The target is a DUF2004 domain-containing protein.

Target sequence: MSDHADEVTRREHAARQAIKNGFDMEDEESGVAMFVAFHLEELAPDYWQARTGTPRPDPSAVLDVLELHGHWGEDDEMEYFDFTLPGGVTDYVISVHFDAKGKVAEISMES

Starting nanobody, numbered sequentially along the chain: EVQLVESGGGVVQPGRSLRLSCAASGFPLSFSIMHWVRQAPGKGLEWIGNIYFRDITNYNPSLKSLVTISRDDSTNTLYLQMNSLRAEDTAIYYCAREVNRRGSGSSRGRLEYWGKGTLVTVSS

Co-folded model of the target and the binder:
Amino acid sequence: MSDHADEVTRREHAARQAIKNGFDMEDEESGVAMFVAFHLEELAPDYWQARTGTPRPDPSAVLDVLELHGHWGEDDEMEYFDFTLPGGVTDYVISVHFDAKGKVAEISMES
Amino acid sequence: EVQLVESGGGVVQPGRSLRLSCAASGFPLSFSIMHWVRQAPGKGLEWIGNIYFRDITNYNPSLKSLVTISRDDSTNTLYLQMNSLRAEDTAIYYCAREVNRRGSGSSRGRLEYWGKGTLVTVSS
Repeated sequence: MSDHADEVTRREHAARQAIKNGFDMEDEESGVAMFVAFHLEELAPDYWQARTGTPRPDPSAVLDVLELHGHWGEDDEMEYFDFTLPGGVTDYVISVHFDAKGKVAEISMES
Repeated sequence: EVQLVESGGGVVQPGRSLRLSCAASGFPLSFSIMHWVRQAPGKGLEWIGNIYFRDITNYNPSLKSLVTISRDDSTNTLYLQMNSLRAEDTAIYYCAREVNRRGSGSSRGRLEYWGKGTLVTVSS
């Protein structure tokens, strides 16, 4: 297993932790909060029933079903890690930006 | 399968209005960033504008007073309203879906899928 694959795995875990640690629905301008609010408002209750066991999940439960969509950019394609909802239902992502030191620098809602 | 089909083009007199449609299938428009782009004969592509989440729109400043982008999620259709048409508006009009995510080595920010276009000819 290459050092690159180990670092990708480390950054995925760090990104998921940063998303959860920074999550605050009262910060309406944060990318995570915007992503969660928009998708809870717009996806059908049946989508949520299938993915979370309830047609109206708590906002934090949305984060638990995120999947890694990909990673790209500088630093051997480890600059950005993009997370989205399962099932191909949205073009939007939560994007986690890593700086040159391998630390989380920013989290945003992107497409 | 993702498909985009533009319609509503044709020959129209200067000064008139025209609404173009873009029927989307294979994905819901409300969860995508959609663009209108045109190409006049012998010219490069010219961006008209886009629409993204919660129907927020942005326009090419040179066209802003002449165009309006909207969509209808119930019919999964994107629209371009054009007013006060001029001969220089003669072009093939395309709708396009923006996809910013990619695998290894991809660059950011490209229009990934395009319709075949619909021709608008503004002629007296």

All structures here are computed models of the complex, and every binding outcome is a prediction drawn from them, not a measurement.

The first step, F31Y in CDR1, ranked worse than the starting design, which remained the reference. Phe31 had nestled among the target's Phe38, His39, Glu42, Leu43 and Thr90, its backbone hydrogen-bonded to that of Asp91. With tyrosine the binder could not be placed reliably, suggesting that this pocket accommodates an added hydroxyl poorly.

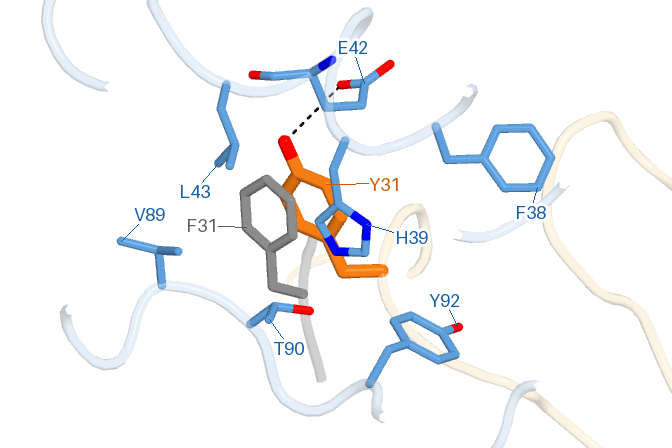
F31Y, with the old side chain in gray, the new one in orange and target residues including Phe38, His39 and Leu43 in blue. In every panel, a dashed line is a polar contact in that particular model; a bond that most other predictions lack is treated as absent in the text.

R101P in CDR3 ranked better and became the reference. Arg101 had made no lasting contact, and proline only grazed the target's His69. Elsewhere, the binder's Ser32 and Tyr52 engaged target Tyr92, and Tyr52 hydrogen-bonded to the backbone of target Met109, while binder Arg102 left target Trp72. Proline may have helped indirectly, by restricting the loop's shape.

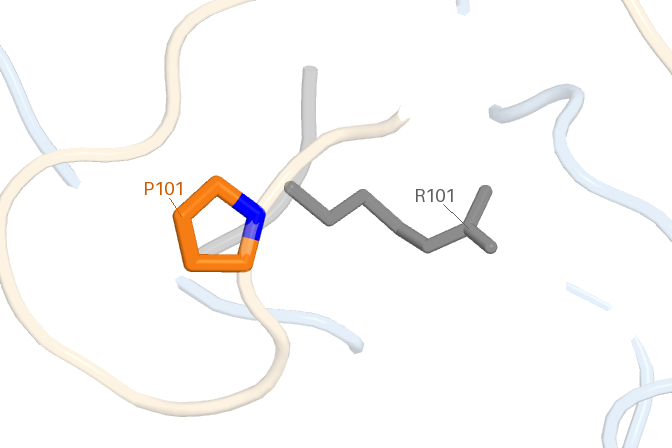
R101P, with the old binder laid onto the new pose and no target residue near enough to draw.

S107Y left the ranking about the same and was not kept. Ser107 in CDR3 had rested against the target's Trp72, whereas tyrosine found no steady partner, so that contact apparently mattered little.

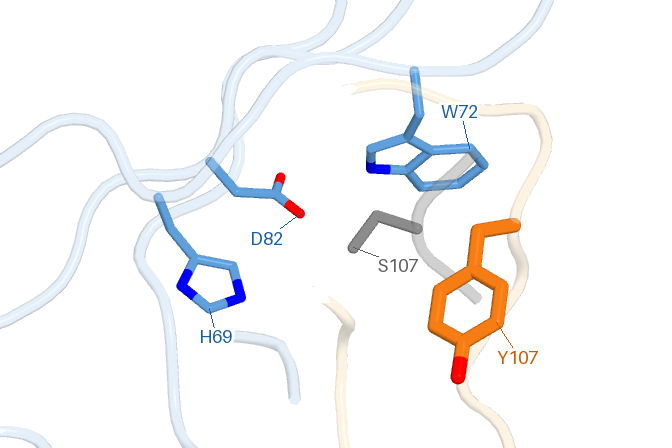
S107Y, shown with the target's His69, Trp72 and Asp82.

With N100L, the modelled interaction got far weaker. Asn100 in CDR3 had lain against the target's terminal Ser111 and hydrogen-bonded to its backbone, and the variant had no dependable pose. Leucine is similar in size, but its side chain cannot hydrogen-bond, which probably made it a poor fit for these polar surroundings.

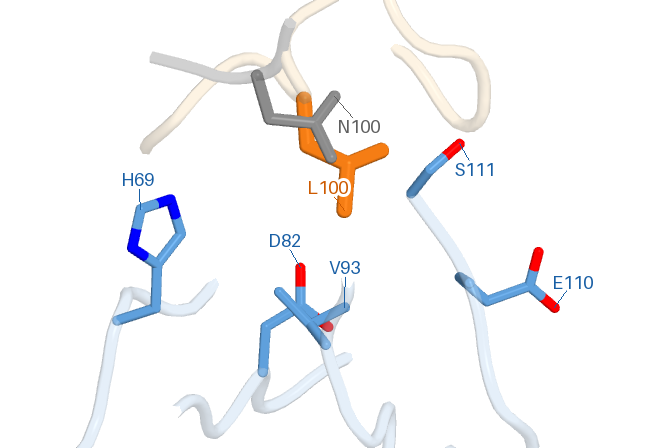
N100L, shown with the target's His69, Asp82, Val93 and Ser111.

F31S/S106G was predicted to diminish binding sharply, and no convincing complex emerged. Serine removed the ring that had filled the pocket beside target Phe38, while glycine replaced a CDR3 serine that had only brushed target Trp72 and Glu77. The missing ring seemed the likelier cause, although the pair did not separate the effects.

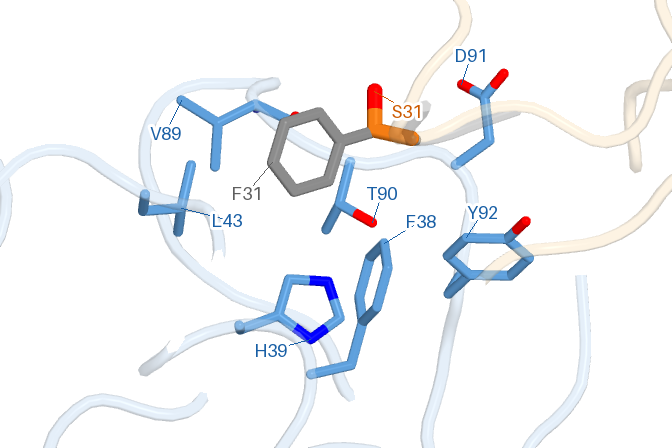
F31S, laid onto the earlier pose, near the target's Phe38, His39, Leu43 and Thr90.

S104K ranked worse. Ser104 in CDR3 had lightly touched the target's His71, and the lysine instead hydrogen-bonded through its backbone to target Glu77. Binder Arg108 gained a salt bridge to target Glu110, but binder Tyr52 lost its bond to target Met109. The new polar contacts apparently did not repay the rearrangement.

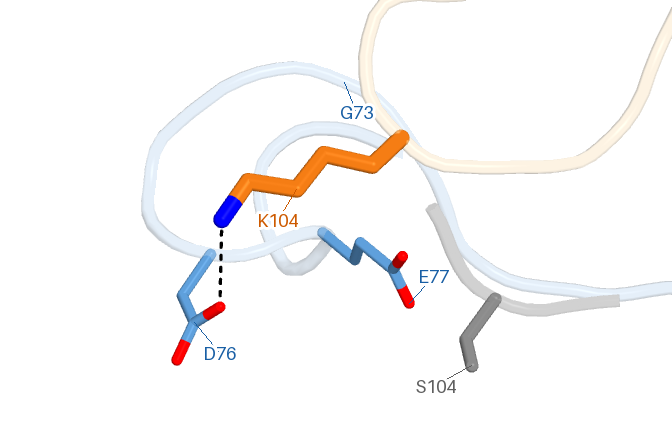
S104K, with the old binder laid onto the new pose, beside the target's Gly73, Asp76 and Glu77.

G103H/S107V weakened the modelled interaction. Gly103 had made a main-chain hydrogen bond with the target's His69 and Ser107 had leaned on its Trp72, but neither replacement held a contact. Binder Tyr52 again lost its bond to target Met109. Glycine may permit a backbone shape that histidine disfavors, though valine could share the blame.

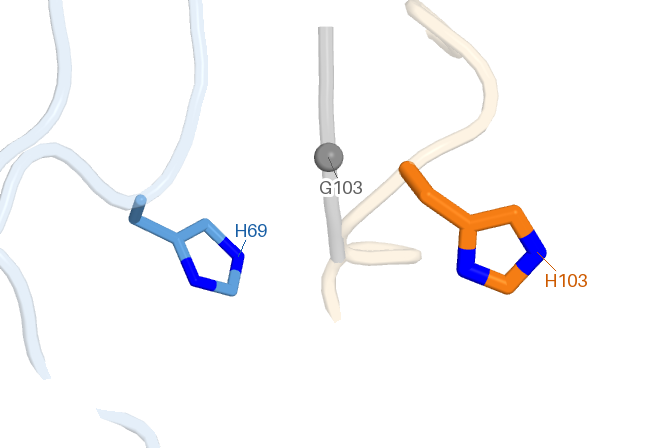
G103H beside the target's His69.

V99H/N100H ranked about level with the reference, which stayed in place. Val99 had skimmed the target's Asp91, and His99 hydrogen-bonded to it. His100 exchanged the asparagine's hold on target Ser111 for hydrogen bonding to target His69 and packing against His69 and Asp82, while binder Tyr52 lost its bond to target Met109. Set beside the leucine result, this suggested that position 100 tolerates another hydrogen-bonding side chain, at least alongside His99.

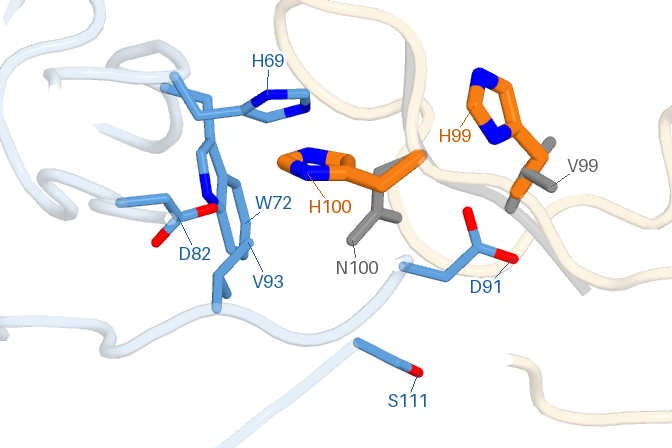
V99H/N100H, shown with the target's His69, Asp82, Asp91 and Ser111.

F31M/S32P ranked far worse and gave no trustworthy pose. Methionine put a flexible chain where the flat ring had been. Ser32 had hydrogen-bonded to the target's Asp91 and, through its backbone, to Tyr92, and proline has neither a hydroxyl nor a backbone amide hydrogen. Either edit could have unseated CDR1.

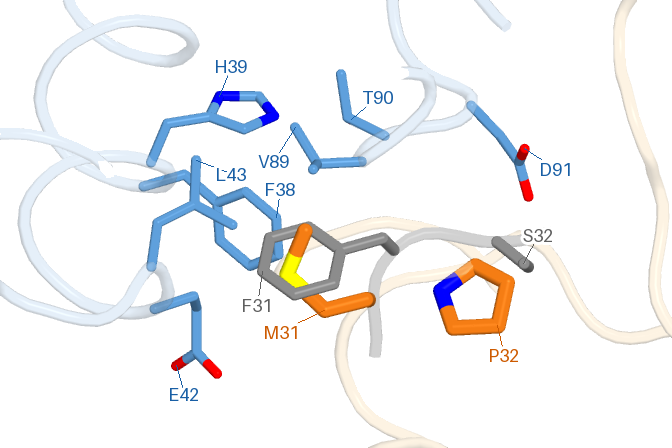
F31M/S32P among the target's Phe38, His39, Thr90 and Asp91.

E98Y/R102P was predicted to boost binding, and both edits joined Pro101 in the reference. Glu98 had hovered at the edge of the target's Asp91 and Ser111, whereas tyrosine packed against Ser111. Pro102 kept the arginine's packing on target His69 but gave up its salt bridge to Glu67. In CDR1, Ser30 gained a backbone hydrogen bond to target Tyr92, and Ser32 lost its bond to target Asp91. Removing a negative charge near that aspartate and further stiffening CDR3 were both plausible contributions.

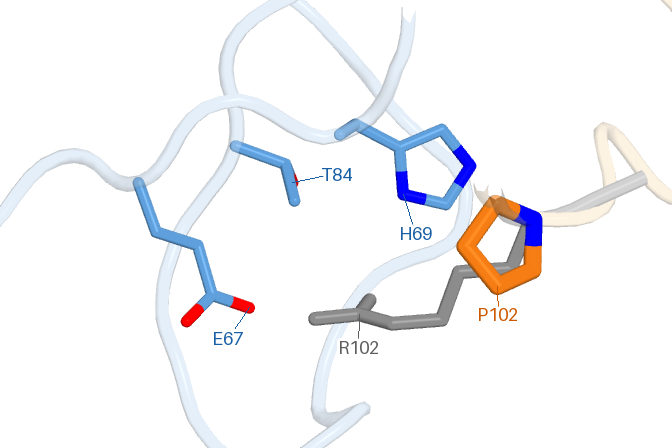
R102P, shown with the target's Glu67, His69 and Thr84.

After F31L/R97N, the modelled interaction was much weaker and the binder's placement uncertain. Leucine offered the pocket less surface than Phe31, and a short, neutral asparagine could not reproduce the salt bridge from Arg97, at the base of CDR3, to the target's Asp91. This step could not apportion the loss.

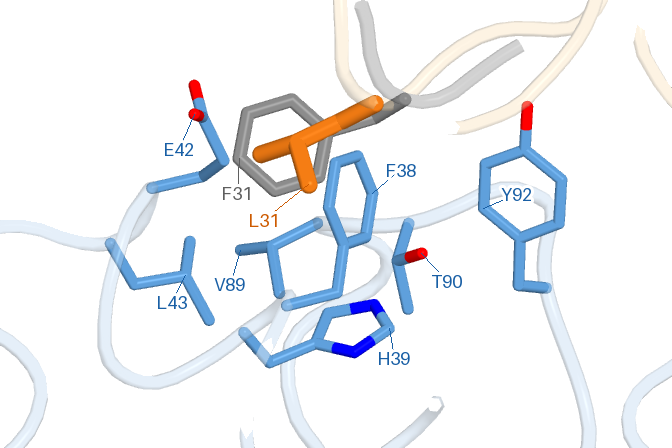
F31L among the target's Phe38, His39, Leu43 and Thr90.

S30R/Y52I ranked better, and the pair was carried forward. Ser30 had bonded through its backbone to the target's Tyr92, while arginine lay against Glu42 on the target's helix and formed a salt bridge with it. In CDR2, Tyr52 had packed against target Tyr92 and Glu110 and hydrogen-bonded to the backbone of Met109 and Glu110. Isoleucine gave up those bonds and sat against target Tyr92 and Ser111. Binder Asn100 also lost a hydrogen bond to target Asp82. The charge pairing, the compact hydrophobic packing or both presumably outweighed these losses.

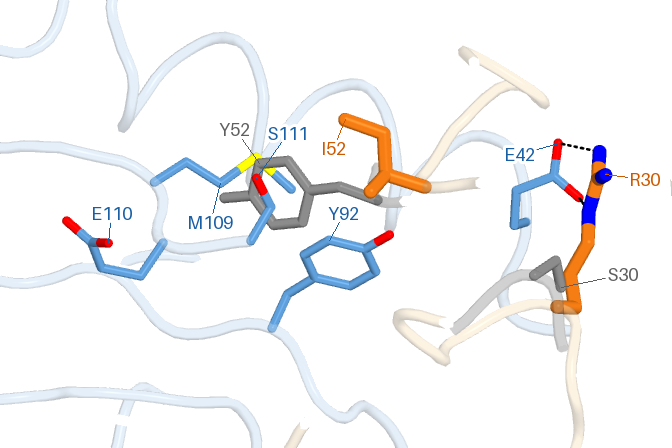
S30R/Y52I, shown with the target's Glu42, Tyr92, Glu110 and Ser111.

Predicted binding fell steeply with I52N/S106M, and the model settled on no reliable arrangement. Asparagine put a polar amide where Ile52 had met the target's Tyr92 and Ser111, and methionine added bulk where Ser106 had just reached its His71 and Trp72. Lost hydrophobic contact or a crowded CDR3 could each account for it.

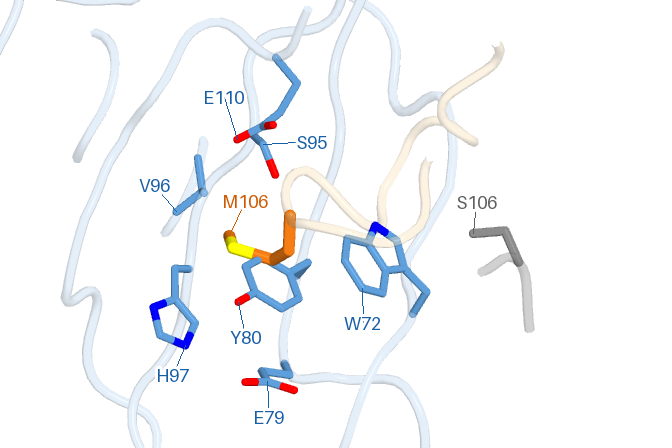
S106M, laid onto the earlier pose, near the target's Trp72, Tyr80, Ser95 and Glu110.

S104A strengthened the modelled interaction and entered the reference. Where serine had only grazed the target's His71 and Glu77, alanine packed against His71, and binder Ser106 gained a main-chain hydrogen bond to the same residue. Since lysine here had ranked worse in an earlier background, a small nonpolar side chain seemed to let the loop lie closer along the target's strand.

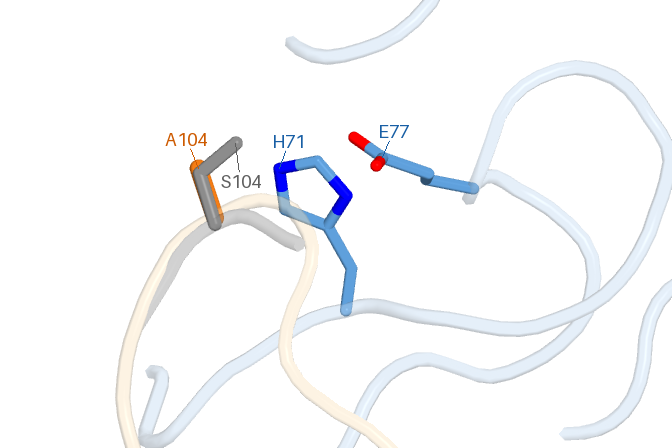
S104A beside the target's His71 and Glu77.

S32H/S106F ranked far worse, even though both new side chains found partners. His32 traded a backbone hydrogen bond to target Tyr92 for packing on Thr90 and Asp91 and a hydrogen bond to Asp91. Phe106 lay against target Trp72, Ser95 and Glu110 but lost the main-chain bond to His71. The binder's Ile52, Asn100 and Gly103 also lost contacts with target Ser111, Val93 and His69, respectively. The added bulk, at one site or both, may have pulled the loops out of register.

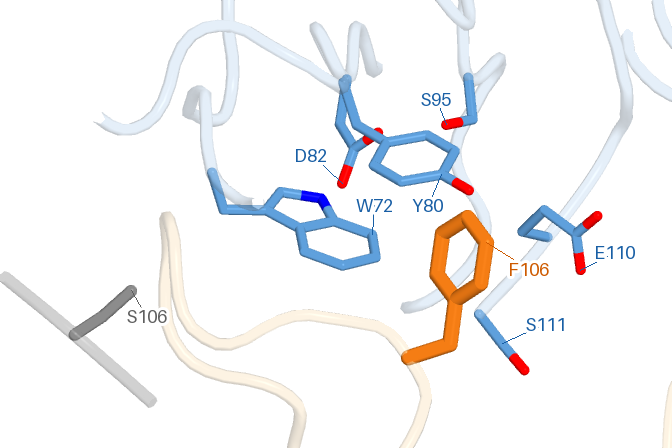
S106F, with the old binder laid onto the new pose, near the target's Trp72, Ser95 and Glu110.

F31L on its own was predicted to diminish binding greatly. Leucine kept the main-chain bond to target Asp91 and the packing on Phe38 and Thr90, but no longer engaged His39, Glu42 or Leu43. Binder Asn100 shifted from target Val93 to Asp82 and Ser111, binder Ile52 left Ser111, and binder Gly103 lost its bond to target His71. An underfilled pocket thus appeared to disturb the wider interface. This edit might also have sufficed for the F31L/R97N result, leaving the worth of Arg97 unresolved.

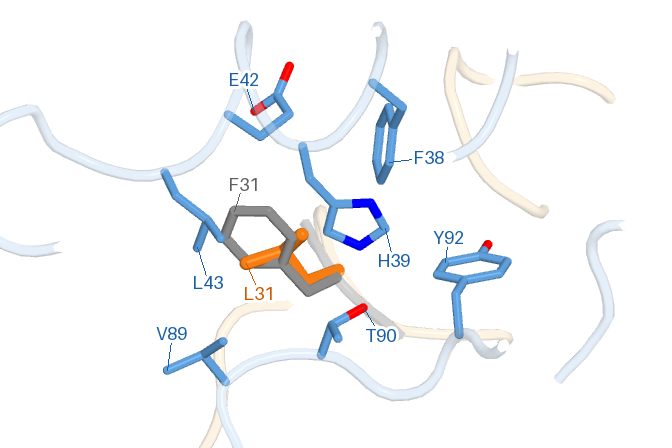
F31L, shown with the target's Phe38, His39, Glu42, Leu43 and Thr90.

The best design overall came from the S104A step and carried S30R/Y52I/E98Y/R101P/R102P/S104A. It ranked far better than the start, and its interface was predicted with confidence.

Final sequence: EVQLVESGGGVVQPGRSLRLSCAASGFPLRFSIMHWVRQAPGKGLEWIGNIIFRDITNYNPSLKSLVTISRDDSTNTLYLQMNSLRAEDTAIYYCARYVNPPGAGSSRGRLEYWGKGTLVTVSS

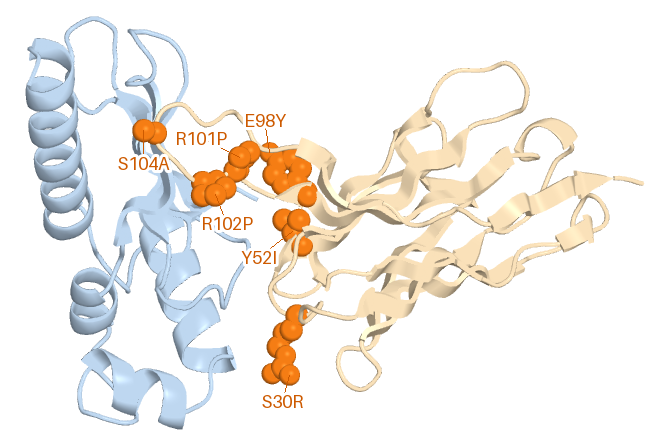
The whole final complex, with the target in pale blue, the binder in pale orange and side chains that differ from the start as orange spheres.

Against this target, the predictions favor phenylalanine at binder position 31, filling the pocket lined by target Phe38, His39, Glu42, Leu43 and Thr90. Around it, the best model has hydrophobic Ile33, Ile52 and Phe53 gathered on target Tyr92, and Arg30, Arg54 and Arg97 paired with target Glu42, Glu41 and Asp91, respectively, although none of these was tested alone.

In CDR3, the predictions favor a hydrogen-bonding side chain at 100, proline at 101, the Tyr98 and Pro102 pair, and small residues from 103 to 106, notably alanine at 104, so that the backbone can bond along the target strand at His69 and His71. They disfavor replacing Phe31, even with tyrosine or leucine, and putting leucine at 100 or lysine at 104. On the weaker evidence of paired edits, they also discourage proline or histidine at 32, asparagine at 52 and bulk at 103 or 106, where new side-chain contacts can come at the expense of backbone pairing.